Nanobody design against a bacterial DUF4145 domain-containing protein

The starting design is a 126-residue nanobody, modelled with all three CDR loops against a mostly helical face of a bacterial DUF4145 domain-containing protein. Every structure and binding outcome here is computed, and nothing is measured.

Target: MELHEVYASLEKDLLNQSEIELVLLKGHLILEQAINQHLLRYIDHEKNLDSLSLMFAKKVDLLNALEGSKPNVWQEYTPYIKRINKIRNKLAHQLNFDDYHDELKSWACDVIGYTPKTLNSHTTYRNTVAKAFCFLVGFLLGVCEARKEAAGI

Starting design: QVQLVESGGGLVQAGDSLRLSCAASGRTYGIHASAWFRQAPGKEREFVAAILGRRGRTYYADSVRGRFTISKDNAKNTVNLRMNSLKSEDTAIYYCAAGNTDDDYYRSQPNKYQYWGQGTQVTVSS

Modelled complex:
Amino acid sequence: MELHEVYASLEKDLLNQSEIELVLLKGHLILEQAINQHLLRYIDHEKNLDSLSLMFAKKVDLLNALEGSKPNVWQEYTPYIKRINKIRNKLAHQLNFDDYHDELKSWACDVIGYTPKTLNSHTTYRNTVAKAFCFLVGFLLGVCEARKEAAGI
Amino acid sequence: QVQLVESGGGLVQAGDSLRLSCAASGRTYGIHASAWFRQAPGKEREFVAAILGRRGRTYYADSVRGRFTISKDNAKNTVNLRMNSLKSEDTAIYYCAAGNTDDDYYRSQPNKYQYWGQGTQVTVSS
Repeated sequence: MELHEVYASLEKDLLNQSEIELVLLKGHLILEQAINQHLLRYIDHEKNLDSLSLMFAKKVDLLNALEGSKPNVWQEYTPYIKRINKIRNKLAHQLNFDDYHDELKSWACDVIGYTPKTLNSHTTYRNTVAKAFCFLVGFLLGVCEARKEAAGI
Repeated sequence: QVQLVESGGGLVQAGDSLRLSCAASGRTYGIHASAWFRQAPGKEREFVAAILGRRGRTYYADSVRGRFTISKDNAKNTVNLRMNSLKSEDTAIYYCAAGNTDDDYYRSQPNKYQYWGQGTQVTVSS
């Protein structure tokens, strides 16, 4: 999947979802695609990346190792990427993870840096979660684009 | 696909304060760096201030440190520059810039910012 296709997925597959669970699940899939785009700067082909069978958390750890030790803006978001992965894993593996709404709201507000006044309305809650995914995905893709441009010189 | 619109420029006297605002619209989810640059007549565009990342790490040119404050409002998608103790040397067109770079080292380079506003005039009279 190419960079522009990941951006298109935000608009077609995420921003149009009305159901919170679908926003979470699709947002997490799109976020993984953004991470894959970074890893493909180091790995020649998507098939070779797929053959490693890396779990999401391991992809994040690998990308951190590859991006080096210098402070950069990407490392600020790593805790939030790992946190949403834990929320999604609980939902995927537990029959009765009934309090994911509070965790998901808290995560989304932490990512976007504010708490909407009407957060408990379904529309605002859904929009806040979608916005948080857009921030993380857009951030990862923006860094990936900048690094490709620098390398092409 | 990102539009930046500056506002808040004008004519003020030396020692006054002024607040510039930059509203971002469109597909803003790739923006993680914002900055103000300025250009005086006959001079090159120069860095004023930047705010980077979610935590809002701030950087200032030496000429404005202690007088200017950059901040952001994530709810409104705006970046603000509060300018205190204005001097005649601060007279310039002020440009808002936004980019997707994660590199703190190059934060003052105009070519690291993909989106630019049209500018707002600030004139400081004595």

Numbering is sequential along each chain, with no antibody scheme. CDR1 lies against target Y7, E11 and F139, CDR2 against target E76, Y77 and Y80, and CDR3 against target V73 and G142 to R147. Mutations are always in the binder, and each step is compared with the working design, the best so far.

1. Is the binder weaker or stronger with G30->I + N100->R? Stronger, by prediction. In CDR3, N100 hydrogen-bonds to target G142 and E145, whereas arginine forms salt bridges with E145 and E149. I30 in CDR1 only grazes target Y7, so charge pairing is the likelier cause. Both mutations enter the working design.

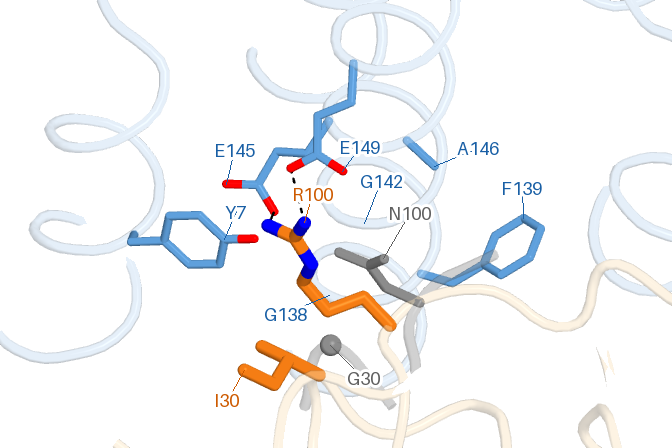
G30->I + N100->R near target Y7, E145 and E149, with old side chains gray, new ones orange and target residues blue. In every panel, a dashed line is a polar contact in that particular model; the discussion ignores those that don't recur across predictions.

2. What verdict does H32->V + R54->Y earn? Neutral; predicted binding is flat. V32 in CDR1 keeps contact with target F139 but loses its backbone hydrogen bond. Y54 in CDR2 trades several of arginine's polar bonds for packing on target V111, perhaps an even exchange. Neither is kept.

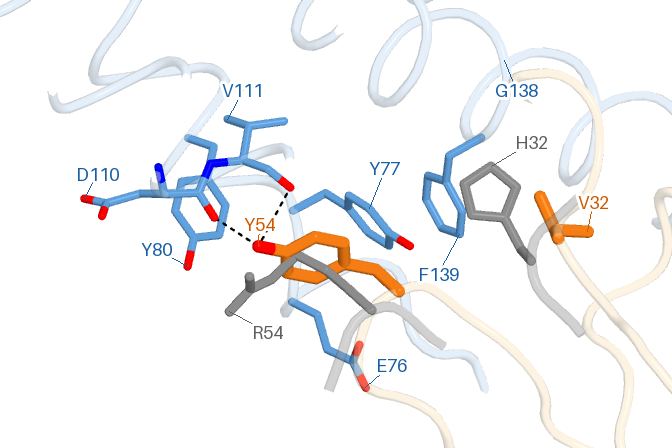
H32->V + R54->Y near target Y77, Y80 and F139.

3. Does R27->V + R55->H + T101->L reduce binding? No, predicted binding holds. V27 gives up the salt bridge to target E11, L101 leaves target V143, and H55 meets target E76 as arginine does. A new bridge from binder D102 to target R147 may compensate. The working design stays.

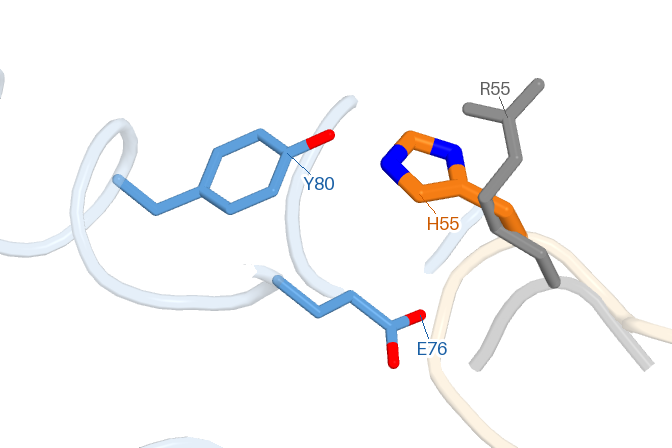
R55->H beside target E76 and Y80.

4. Which binds more strongly, Y29->L + R55->I + D102->S or the working design? The working design, by a wide predicted margin. The variant has no reliable pose. Losing Y29 is a plausible cause, since this CDR1 ring rests on target L10, C134 and G138 and hydrogen-bonds to E11.

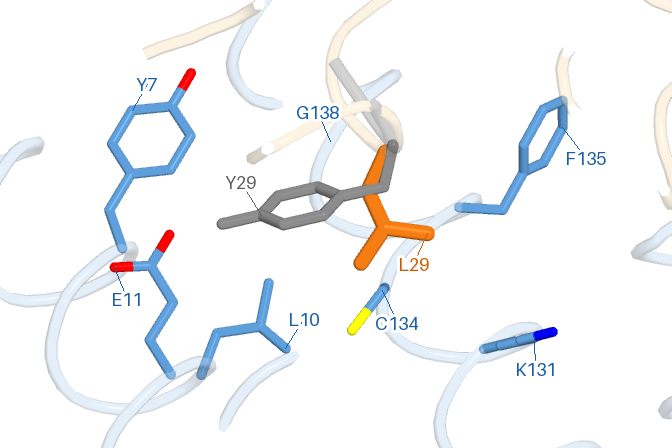
Y29->L laid onto the earlier pose, near target L10, E11 and C134.

5. Is Y29->I + H32->L likely to hurt the interaction? Yes, severely in the prediction. Again no dependable pose emerges. Both side chains are hydrophobic, but neither can supply the hydrogen bonds that the original rings make to target E11 and the F139 backbone.

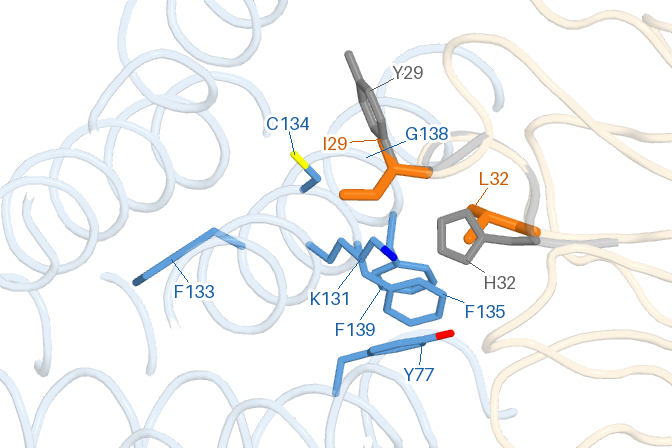
Y29->I + H32->L laid onto the earlier pose, near target C134, F135 and F139.

6. Would Y29->S + H32->N be worth keeping? No, predicted binding declines. The binder shifts, bringing S29 to target K131 and N32 to target C134 and F135. Binder R27 loses its salt bridge to target E11, suggesting that the rings help hold the loop in place.

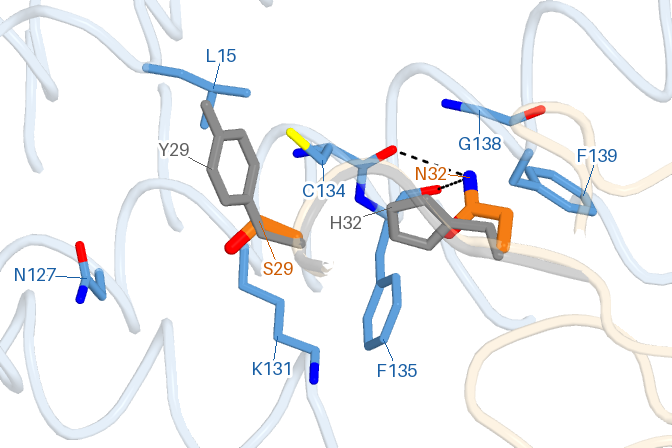
Y29->S + H32->N near target K131, C134 and F135, with the old binder laid onto the new pose.

7. Weaker or stronger with Y29->R + H32->S? Much weaker, the prediction says, with no trustworthy pose. Arginine could in principle pair with target E11, but it probably suits the nonpolar surface of L10 and C134 poorly. Serine offers little to cover target F135 and F139.

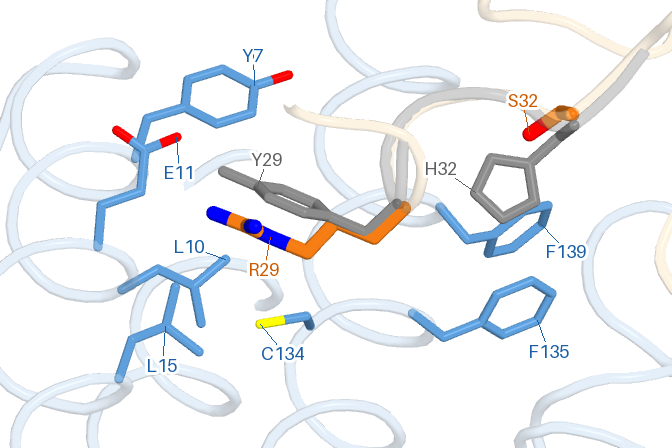
Y29->R + H32->S laid onto the earlier pose, near target L10, E11 and F139.

8. What is the verdict on G53->L + R100->K? Unfavourable; computed binding goes down. The shorter lysine keeps the salt bridge to target E145 but misses E149. L53 in CDR2 finds no lasting contact, and its neighbour R54 loses a backbone hydrogen bond to target Y77. Either mutation could be responsible.

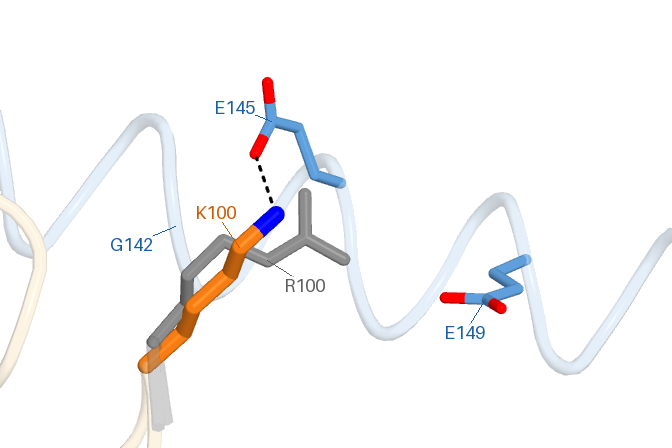
R100->K beside target G142, E145 and E149.

9. Does R55->K + D103->G reduce binding? No, it increases predicted binding. K55 still leans on target E76, though without arginine's backbone hydrogen bond, and CDR3 position 103 has no stable contact in either form. The contacts do not explain the gain. Both mutations carry forward.

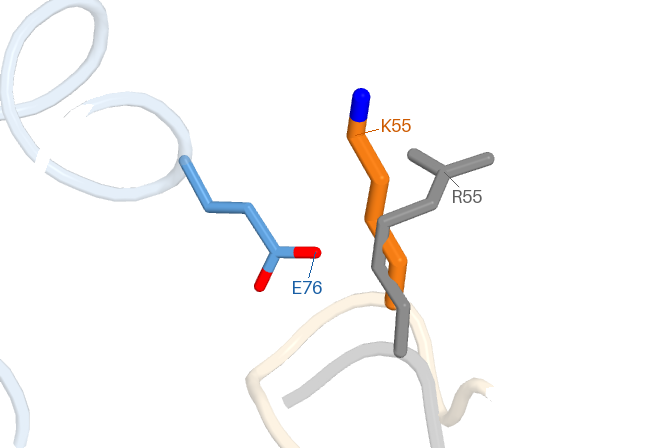
R55->K beside target E76.

10. How does G53->E + Y105->M rank against the working design? Lower in predicted binding. E53 puts a charge against nonpolar target F135, and M105 loses the CDR3 tyrosine's contact with target P71. Binder H32 also loses its hydrogen bonds to target Y77 and F139, possibly through crowding.

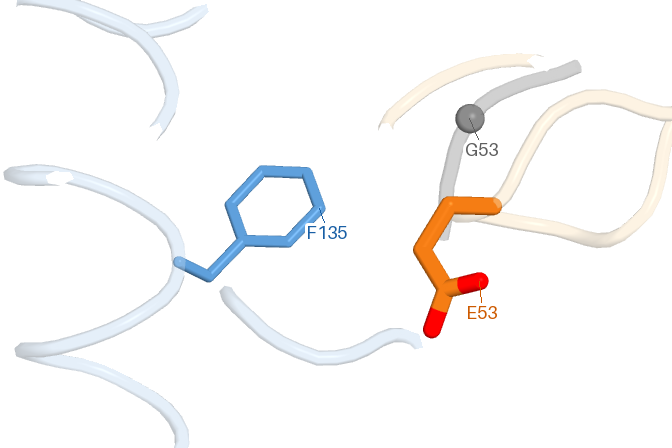
G53->E beside target F135, with the old binder laid onto the new pose.

11. Could Y29->I + I30->E + K55->V hurt the interaction? Yes, a large loss is predicted, and no convincing pose remains. I30 only skims the target and K55 touches just target E76, so removing the extensively engaged Y29 is the main suspect.

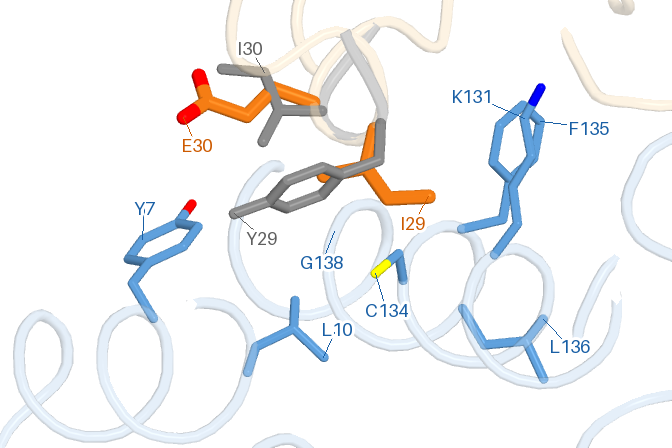
Y29->I + I30->E laid onto the earlier pose, near target Y7, L10 and C134.

12. Is R27->F + H32->T + R54->F worth adopting? No, modelled binding declines. All three new side chains pack against the target, but the salt bridge to E11 goes, along with hydrogen bonds to Y77, Y80, F135 and F139. Binder Y29 also leaves target E11. Packing apparently cannot offset these combined losses.

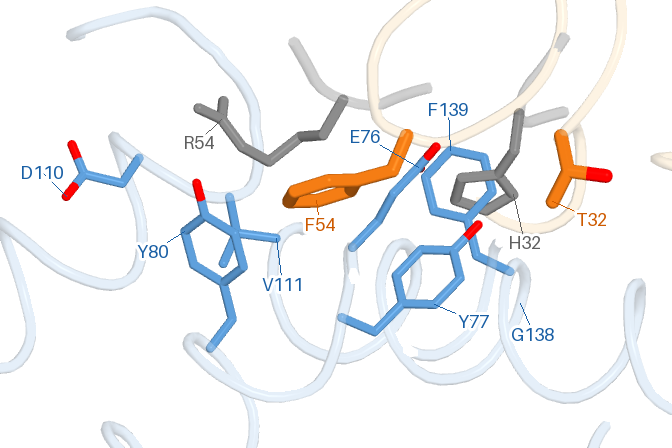
H32->T + R54->F near target Y77, Y80 and F139.

13. Weaker or stronger with R27->K + D102->S + Y105->H? Weaker, as computed. K27 keeps the bridge to target E11 but leaves Y7, S102 stays on target V73, and the smaller H105 hardly reaches target P71. Binder Y29 loses its hold on target E11 and G138, which may matter most.

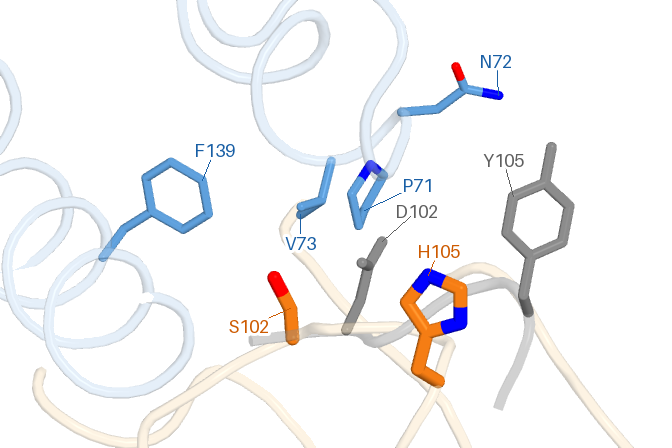
D102->S + Y105->H near target P71 and V73.

14. What verdict goes to L52->F + R54->P? Favourable; predicted binding goes up. In CDR2, F52 reaches target V73, which leucine does not. P54 sheds arginine's hydrogen bonds yet nestles against target E76, Y77, Y80 and F135, suggesting that this aromatic patch needs no positive charge. Both join the working design.

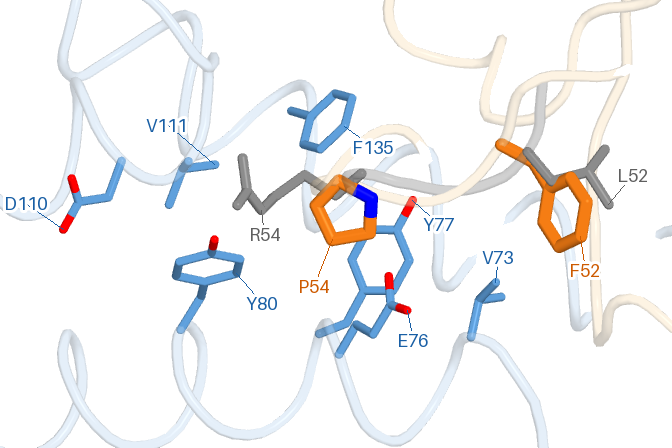
L52->F + R54->P near target V73, Y77, Y80 and F135.

15. Does K55->H + D102->S reduce binding? No, computed binding holds. H55 sits closer against target E76 and Y80, while S102 exchanges aspartate's glancing contacts for one with target Y77. Neither outgoing residue is firmly engaged here, which may explain the tie. The working design stays.

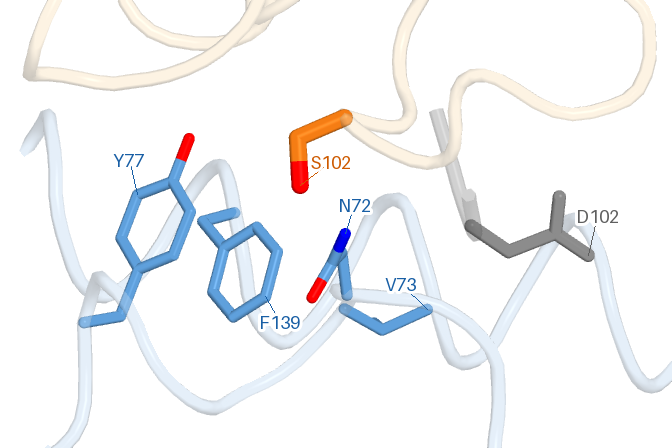
D102->S near target V73 and Y77, with the old binder laid onto the new pose.

16. Which ranks higher, Y29->L + R57->K + T101->P or the working design? The working design is predicted to bind far more strongly. L29 touches target K131 in place of tyrosine's whole site, and K57 in CDR2 loses the salt bridge to target E76. P101 meets target F139, apparently too little to compensate.

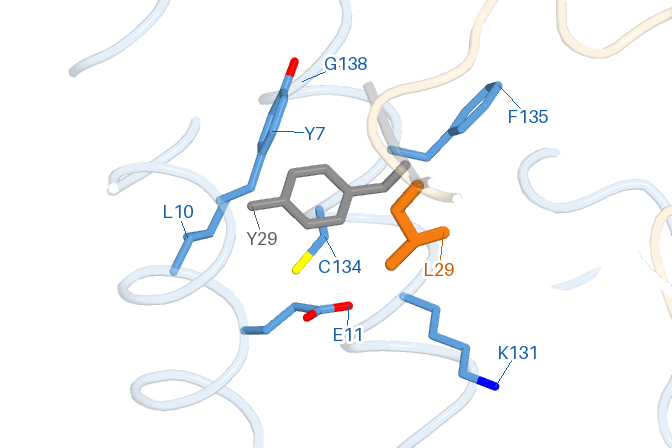
Y29->L near target L10, E11, K131 and C134.

17. Is P54->I + K55->S + Y105->W likely to hurt? No, it is expected to help. I54 keeps proline's contacts, adds target V111 and restores a backbone hydrogen bond to Y77, plausibly because isoleucine has the backbone NH that proline lacks. S55 hydrogen-bonds to target E76, and W105 stays on target P71. All three carry forward.

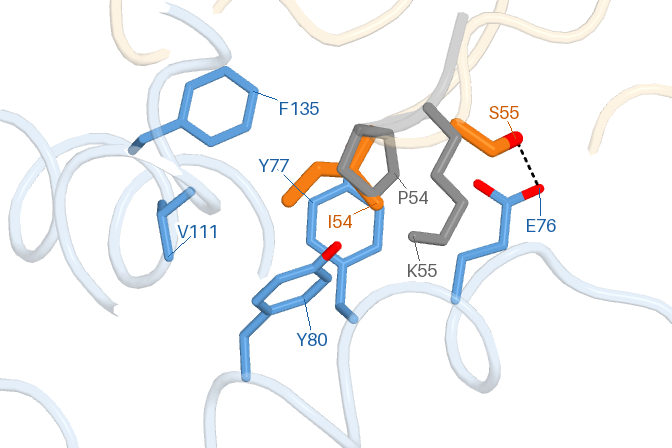
P54->I + K55->S near target E76, Y77 and V111.

18. Would G53->A + R57->S + D102->E be worth keeping? No, predicted binding falls steeply. E102 preserves the salt bridge to target R147, and S57 loses only a faint contact with target E76. A53 meets target F135 while binder I54 loses its Y77 hydrogen bond and V111 contact, so even a methyl group may crowd this turn.

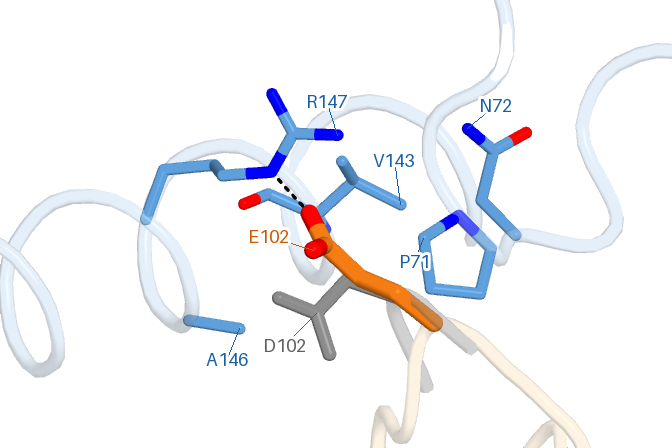
D102->E near target V143, A146 and R147.

The best design overall comes from step 17 and is predicted to bind far better than the start, with a confidently modelled interface.

Final design: QVQLVESGGGLVQAGDSLRLSCAASGRTYIIHASAWFRQAPGKEREFVAAIFGISGRTYYADSVRGRFTISKDNAKNTVNLRMNSLKSEDTAIYYCAAGRTDGDWYRSQPNKYQYWGQGTQVTVSS

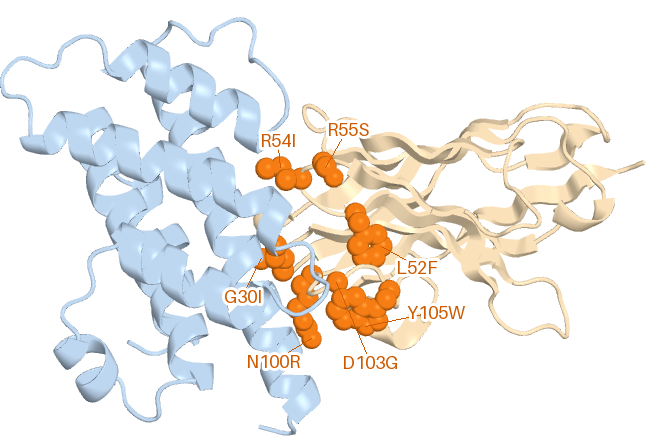
The final complex, with the target pale blue, the binder pale orange and side chains that differ from the start as orange spheres.

What does this target want? Every step combines mutations, so individual roles are inferred. In CDR1, the predictions favour tyrosine at 29, covering target Y7, L10 and C134 while bonding to E11. Histidine at 32 suits target Y77, F135 and F139, though valine is tolerated in one combination, and R27 pairs with target E11.

In CDR2, they favour F52, glycine at 53, a nonpolar isoleucine at 54 among the target's aromatic rings, and serine at 55 bonding to target E76. In CDR3, they favour arginine at 100 for target E145 and E149, and a large aromatic at 105 on target P71. D102 pairs with target R147 but appears replaceable. Framework N74 and A75, never varied, rest on target Y114.

The predictions argue most clearly against replacing Y29 or adding a side chain at 53, since every variant that does either ranks lower.